Biochemist: Which surface of the target does this nanobody cover? The target is the histidine kinase domain of the sensor kinase CitA from Klebsiella pneumoniae: AVQHEHRNLISTIAGLLFLKRYNQALELIQQQSESHQKVIDFIARNFQDNHLAGLLIGKYYRAKELGLELIFDPACFVDRLPTALSHNEWISIVGNLLDNAYNASLRQPQGSKQIECLINSDGQEVIIEIADQGCGIDEALRDRIFERGVTSSASKDHGIGLWLVRSYVEQAGGSIVVENNIPFGTIFTLYIPLTR

The starting nanobody is: QVQLQESGGGLVQPGGSLRLSCAASGFTVDSIKMNWVRQAPGEGREWVSSIDAGGDEAYYADSVKGRFTIARDNVKNTLYLLMDSLKSDDTAVYYCARRASPLPSPRIDFGSWGQGTQVTVSS

Predicted structure:
């Protein structure tokens, strides 16, 4: 259903061009391009690690494809990432947390489609906070969500994503906190120390 | 620099009204979800209300539903909490916040919370 909006937009632009309504088509294209460009510019300005920035741009567009919206906290800022984890491991941490939030949001179609992302690295530690207003975590699974092969998704089995996140966080000497979001959903918060 | 500054608290009698303000700087109040949270003496922080980014969808704790209204003024870049029919149980320090999490930490200083404004409801 949400993918219909993209097709409708393309069809509208094509129709305007066919009718030689060039200014109207241009305005619509500029409106869409300007909106995305502001997010891309924010990511490029505030995330100095190109691998992480590329991941976040990709996840921003992935959210749009799913009918979701990835919202970046204005305090996002990453100068550099701790070298205790490789770039690929950092990408895995953030990617798996975002995928988990997207899946949770898709399983709660009546909830908010906004996923909030804060990633900050200011010299003491990297703090990652990813909040969704999705289905939440079943109480029966709460203590087990980081176990290998455990998943709350009946339609898509990512059973090792959160396990990998915990493994990498522990490898780097960090910690992970899981909370209920308000009024509903889940918040994952990671604290990963910078090595000196 | 992201900063939040609450104001508008005070002493009122039961049944009275107040309007709290939260001036934001370093970001626009409609760019992210905004929240009101309160803390009564000797108690933990209690979520009061939220308003979604970019929209007017608002959410309220059961204890305040029907009595409180959250709103934004994008021209003044200010979040409001309009409080009617105040009760003694509403006595608390009220904070505006950018995130729903009730757990501030000394190591999290992203301007996610203001310093609060005191509301006292007493006969």
């Amino acid at each position: 259903a949400v993918q219909h909006e993209h097709r409708n937009l393309i069809s509208t632009i094509a129709g305007l061009l066919f009718l030689k309504r060039y200014n109207q088509a241009l305005e619509l294209i500029q409106q869409q391009s300007e909106s995305h460009q502001k997010v891309i510019d924010f990511i490029a300005r505030n995330f100095q690690d190109n691998h992480l920035a590329g991941l976040l741009i990709g996840k921003y567009y992935r959210a749009k494809e799913l009918g979701l919206e990835l919202i970046f906290d204005p305090a996002c800022f990453v100068d550099r990432l701790p070298t205790a984890l490789s770039h690929n491991e950092w990408i895995s941490i953030v990617g798996n947390l975002l995928d988990n939030a997207y899946n949770a949001s898709l399983r709660q179609p009546q909830g908010s489609k906004q996923i909030e992302c804060l990633i900050n690295s200011d010299g003491q530690e990297v703090i990652i906070e990813i909040a969704d207003q999705g289905c939440g975590i079943d109480e029966a699974l709460r203590d087990r969500i980081f176990e290998r092969g455990v998943t709350s998704s009946a339609s898509k089995d990512h059973g090792i994503g959160l396990w990998l996140v915990r493994s990498y966080v522990e490898q780097a000497g960090g910690s992970i906190v899981v909370e209920n979001n308000i009024p509903f959903g889940t918040i994952f918060t990671l604290y990963i120390p910078l090595t000196r | 620099q992201v900063q939040l500054q609450e104001s508008g608290g005070g002493l009122v009698q039961p049944g009275g009204s107040l309007r709290l303000s939260c001036a934001a700087s370093g970001f626009t109040v409609d760019s992210i979800k905004m929240n009101w949270v309160r803390q009564a003496p000797g108690e933990g922080r209690e979520w009061v209300s939220s308003i979604d980014a970019g929209g007017d969808e608002a959410y309220y704790a059961d204890s305040v539903k029907g009595r409180f209204t959250i709103a934004r003024d994008n021209v003044k870049n200010t979040l409001y909490l309009l409080m009617d029919s105040l009760k003694s149980d509403d006595t608390a320090v009220y904070y505006c916040a950018r995130r729903a999490s009730p757990l501030p930490s000394p190591r999290i200083d992203f301007g996610s919370w203001g310093q609060g404004t005191q509301v006292t409801v007493s006969s």

Structural biologist: It covers a set of strands and neighboring loops that mix acidic and hydrophobic side chains. The structures and every effect on binding are computed predictions, with nothing measured. Numbering is sequential along each chain, without an antibody scheme.

Biochemist: What happens when the nanobody has glutamine in place of both Lys33 and Asp52, and methionine in place of Arg98?

Structural biologist: Lys33 rests against target Glu116, Asp52 grazes target Ser112 and Gln114, and Arg98 forms a salt bridge with target Asp73. Predicted affinity falls. The nanobody shifts, both glutamines hydrogen-bond to target Gln133, and Met98 meets target Pro74. Losing the bridge may matter, but the swaps are confounded.

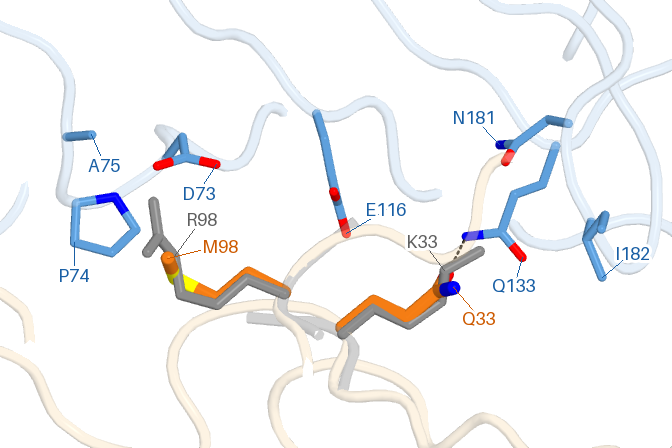
Glutamine in place of Lys33 and methionine in place of Arg98, with old side chains gray, new ones orange, and target residues, including Asp73, Glu116 and Gln133, blue. In every panel, a dashed line is a polar contact in that particular model; only those that persist from model to model count as bonds in the text.

Biochemist: And just histidine in place of Arg98, in CDR3?

Structural biologist: That again replaces the partner of target Asp73. Computed binding probably goes down. The pose moves and histidine only brushes Asp73, plausibly being too short and too weakly charged to bridge.

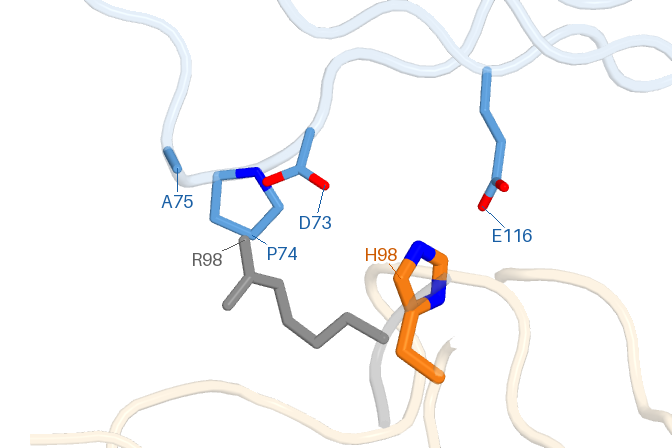
Histidine in place of Arg98, near target Asp73 and Glu116.

Biochemist: What about phenylalanine in place of Ala100, arginine in place of Ser101 and glutamate in place of Leu103?

Structural biologist: Within CDR3, Ala100 skims target Ile182, Ser101 skims target Glu179 and Ile187, and Leu103 has no lasting partner. Predicted affinity rises, making this design the incumbent, the one later swaps build on. Phe100 packs against Ile182, while Arg101 bridges target Glu129 and Glu179 and hydrogen-bonds to Thr189. Glu103 stays unengaged. Better packing and charge pairing are likely reasons, though neither is isolated.

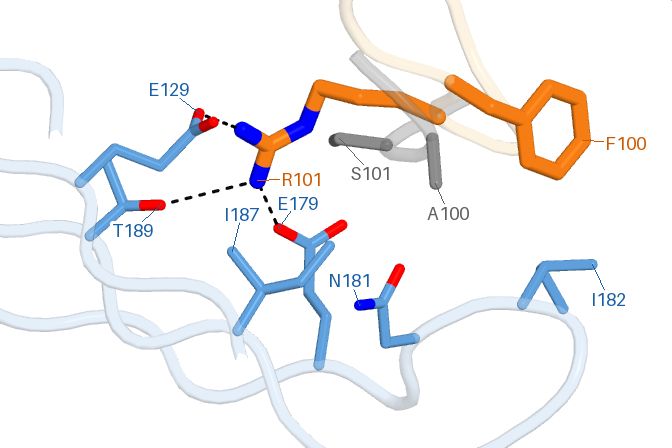
Phenylalanine in place of Ala100 and arginine in place of Ser101, with target Glu129, Glu179 and Ile182.

Biochemist: Suppose we put lysine in place of Glu103, asparagine in place of Ile108 and proline in place of Asp109?

Structural biologist: Of these, only Ile108 has steady contacts, with target Ile127 and Tyr191. The design is predicted to bind more weakly. Asn108 hydrogen-bonds to target Glu129, but binder Arg101 loses target Glu179. Reduced hydrophobic packing or a proline-constrained loop could be responsible.

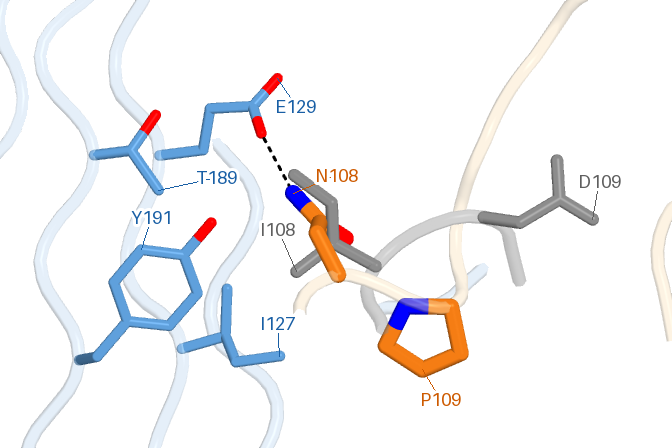
Asparagine in place of Ile108 and proline in place of Asp109, with target Ile127, Glu129 and Tyr191.

Biochemist: How about asparagine in place of Gly54, in CDR2?

Structural biologist: The glycine makes no consistent contact. Computed binding is essentially unchanged, so the incumbent stays. Asn54 hydrogen-bonds to target Glu69, perhaps only repaying the cost of displacing water.

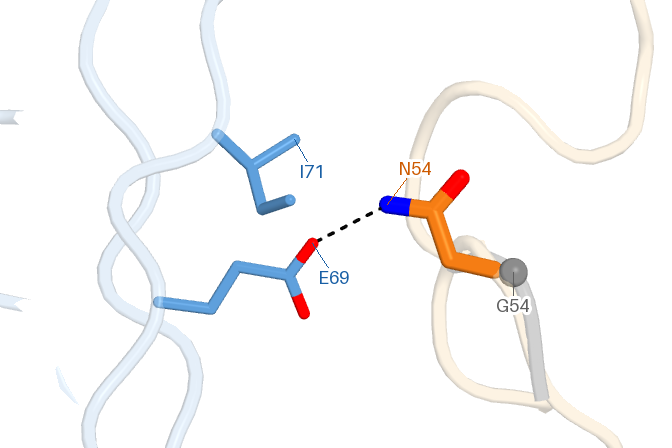
Asparagine in place of Gly54, beside target Glu69 and Ile71.

Biochemist: And glutamine in place of Lys33 by itself?

Structural biologist: This CDR1 lysine lies against target Glu116. The swap is computed to be unfavorable. Glutamine hydrogen-bonds to target Gln133 instead, which seems a poor exchange for positive charge beside an acid.

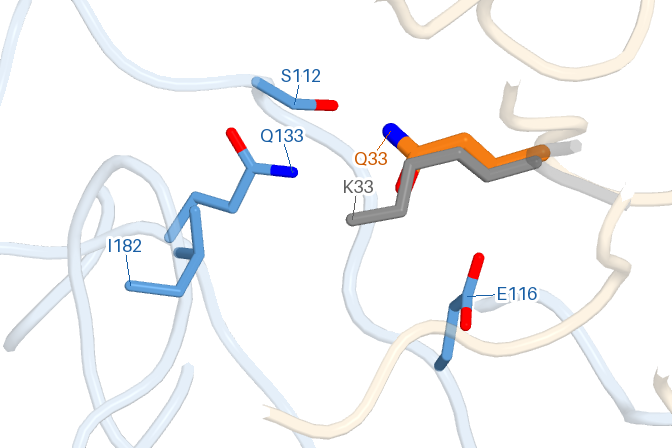
Glutamine in place of Lys33, near target Glu116 and Gln133.

Biochemist: What if asparagine in place of Gly54 comes with leucine in place of Ser105?

Structural biologist: Neither old residue steadily touches the target. Computed binding goes up, and both swaps enter the incumbent. Asn54 again bonds to target Glu69, Leu105 lies on target Val177 and Thr189, and binder Pro106 gains a backbone hydrogen bond to target Tyr191. Since asparagine alone makes little difference, leucine probably supplies the gain by covering strand surface.

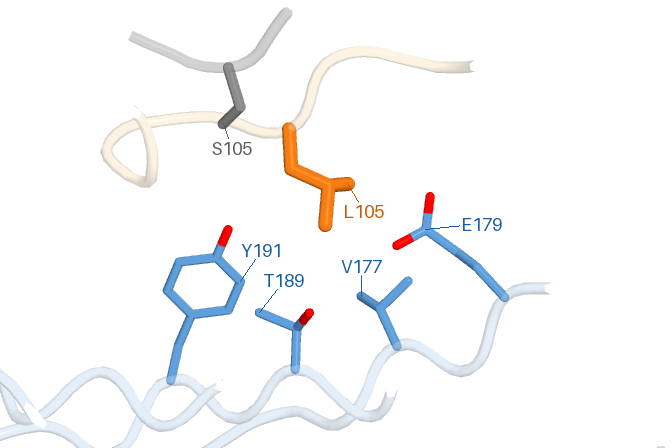
Leucine in place of Ser105, with target Val177 and Thr189.

Biochemist: What of lysine in place of Leu105, isoleucine in place of Pro106 and histidine in place of Ile108?

Structural biologist: Leu105 and Pro106 hold the contacts just described, while Ile108 now only grazes the strands. Predicted affinity falls slightly. Lys105 reaches target Val177 and Glu179, Ile106 meets target Thr189, and His108 hydrogen-bonds to target Glu129 and Tyr191. These contacts may nearly offset losing the leucine and proline.

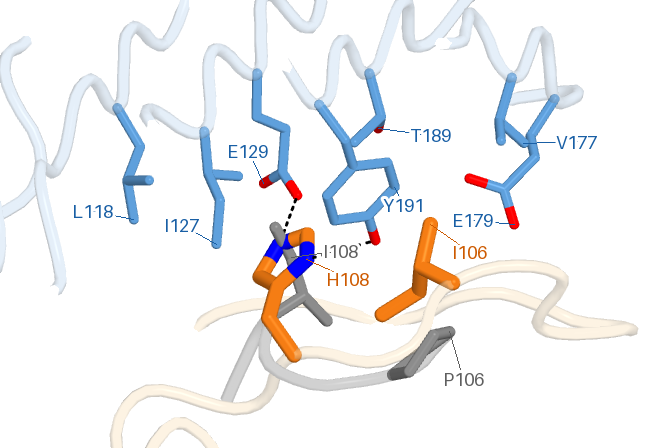
Isoleucine in place of Pro106 and histidine in place of Ile108, with target Glu129, Thr189 and Tyr191.

Biochemist: And valine in place of Phe27, with methionine in place of Ile108?

Structural biologist: Phe27, in CDR1, sits on target Pro74, and Ile108 lightly touches the strands around target Ile127. The pair is computed to be unfavorable. Valine keeps the Pro74 contact and methionine adds packing, but binder Phe110 loses Ile127 and binder Arg99 loses a bridge to target Asp73. The cost may lie in these disturbances or in the missing aromatic ring.

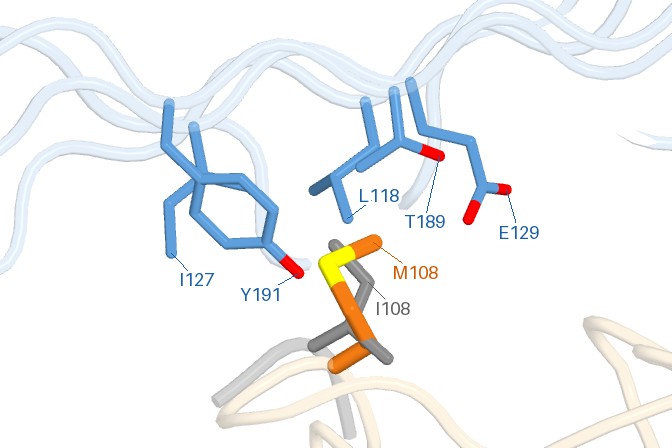
Methionine in place of Ile108, near target Ile127, Glu129 and Thr189.

Biochemist: How about asparagine in place of Ala53, threonine in place of Asn54 and leucine in place of Phe100?

Structural biologist: Ala53 touches target Ile71 and Gln114, Asn54 bonds to target Glu69, and Phe100 covers target Ile182. Computed binding goes down. Asn53 bonds to Gln114 without touching Ile71, Thr54 misses Glu69, and Leu100 still meets Ile182. Thinner hydrophobic packing is one possible cause.

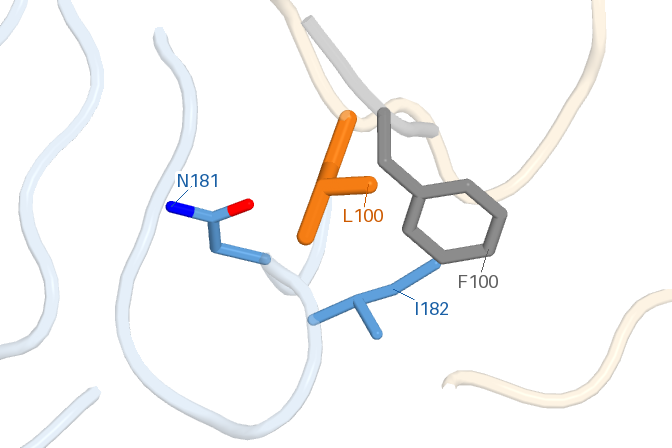
Leucine in place of Phe100, beside target Asn181 and Ile182.

Biochemist: What about tyrosine in place of Ile32 and serine in place of Arg107?

Structural biologist: Ile32, in CDR1, contacts target Ile71 and Asp73. Arg107, in CDR3, bridges target Glu125 and leans on Tyr191. Predicted affinity falls sharply. Serine loses both contacts, while tyrosine spreads onto target Pro74, which binder Val2 and Phe27 leave. Both the missing bridge and crowding could contribute.

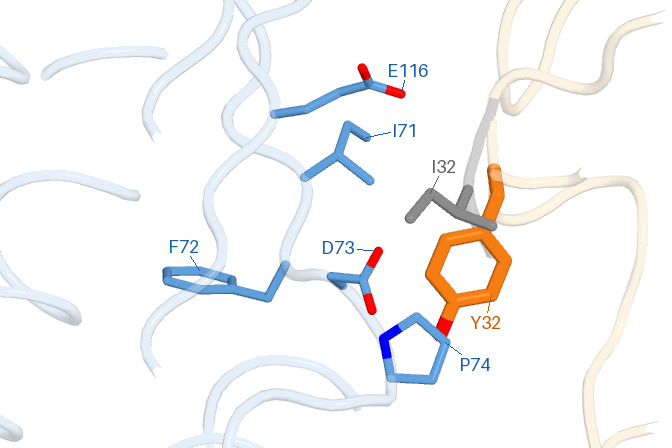
Tyrosine in place of Ile32, with target Ile71, Asp73 and Pro74.

Biochemist: And tyrosine in place of Ile32, with glutamate in place of Lys33 and tyrosine in place of Leu105?

Structural biologist: On the target, Ile32 touches Ile71 and Asp73, Lys33 touches Glu116, and Leu105 touches Val177 and Thr189. This design is predicted to bind far more weakly. Its placement is too uncertain to read contacts from, so repulsion from Glu116 and excess bulk are only guesses.

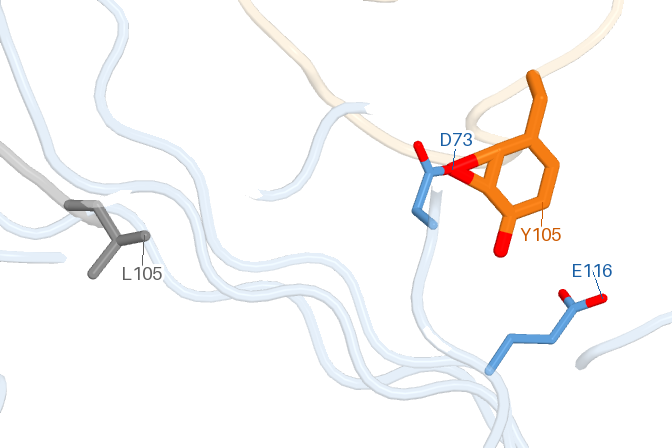
Tyrosine in place of Leu105, with the old binder overlaid on the new pose and target Asp73 and Glu116 drawn.

Biochemist: What does isoleucine in place of Asn54 do?

Structural biologist: The asparagine hydrogen-bonds to target Glu69. Predicted affinity holds about level, and the incumbent keeps asparagine. Isoleucine rests on target Glu69 and Ile71, suggesting a position that tolerates quite different chemistry.

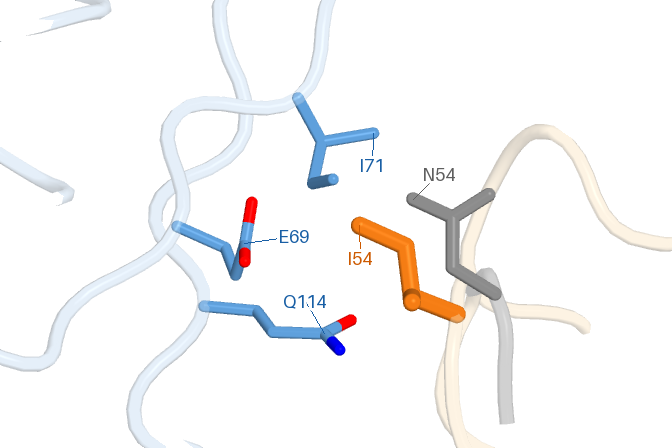
Isoleucine in place of Asn54, near target Glu69 and Ile71.

Biochemist: And glutamine in place of Asp52 alone?

Structural biologist: This CDR2 aspartate now hydrogen-bonds to target Ser112 and touches Gln114. The design is predicted to bind more tightly and becomes the incumbent. Glutamine keeps the Ser112 bond and adds one to target Gln133. Longer reach and less negative charge probably suit this acidic surface. Earlier, its companion swaps at 33 and 98 may have masked a benefit.

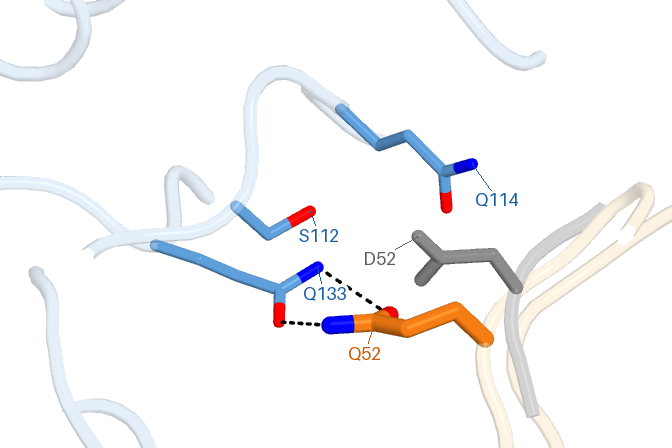
Glutamine in place of Asp52, with target Ser112, Gln114 and Gln133.

Biochemist: How does phenylalanine in place of Pro106 fare?

Structural biologist: The proline's backbone bonds to target Tyr191. Computed binding goes down. Phenylalanine finds no stable partner, and binder Leu105 slips off target Val177, so proline may shape the loop for its neighbors.

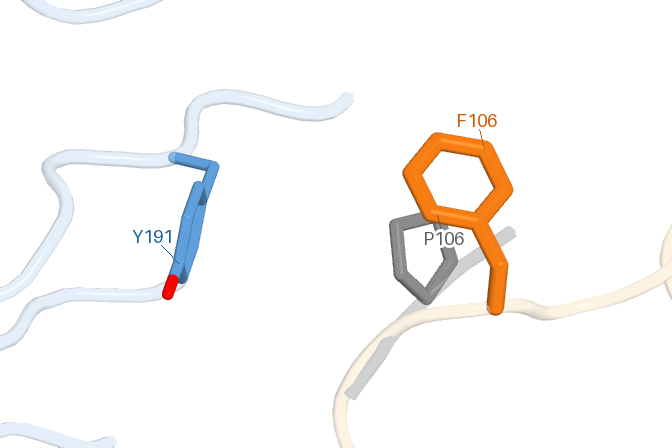
Phenylalanine in place of Pro106, with target Tyr191.

Biochemist: What about leucine in place of Ile32 and asparagine in place of Leu105?

Structural biologist: Ile32 now touches target Ile71, Asp73 and Glu116, and Leu105 covers target Val177 and Thr189. Predicted affinity falls. Leu32 moves to target Pro74 and Asn105 bonds to target Tyr191, which loses its bond to binder Pro106. Abandoning either packing site could explain it.

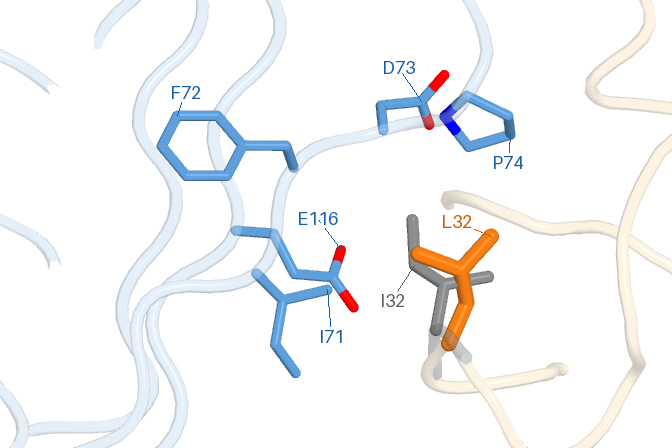
Leucine in place of Ile32, near target Ile71, Asp73 and Pro74.

Biochemist: Which design comes out best?

Structural biologist: The one carrying Gln52, Asn54, Phe100, Arg101, Glu103 and Leu105. It is predicted to bind far more tightly than the start, with a confidently modelled interface: QVQLQESGGGLVQPGGSLRLSCAASGFTVDSIKMNWVRQAPGEGREWVSSIQANGDEAYYADSVKGRFTIARDNVKNTLYLLMDSLKSDDTAVYYCARRFRPEPLPRIDFGSWGQGTQVTVSS

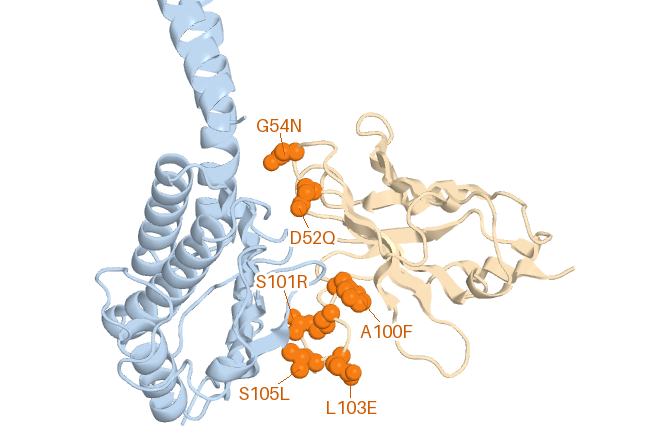
The whole final complex, with the target pale blue, the binder pale orange and side chains that differ from the start as orange spheres.

Biochemist: So what does this target want from a binder?

Structural biologist: The predictions favor positive side chains facing its acids. Binder Arg98 pairs with target Asp73, Arg99 and Arg101 with target Glu129, Arg101 also with target Glu179, and Arg107 with target Glu125. Lysine is preferred at binder position 33, near target Glu116.

They also favor hydrophobic cover: binder Phe27 on target Pro74, Ile32 on target Ile71, Trp47 and Phe100 on target Ile182, Leu105 on target Val177, and Ile108 and Phe110 on target Ile127. Several of these assignments rest on grouped swaps or contacts alone. Single swaps support glutamine at binder position 52 and proline at 106, while 54 is permissive.

The predictions argue against removing those positive charges, replacing the proline, or combinations that put tyrosine at 32 or polar residues at 105. An added hydrogen bond alone does not guarantee higher predicted affinity.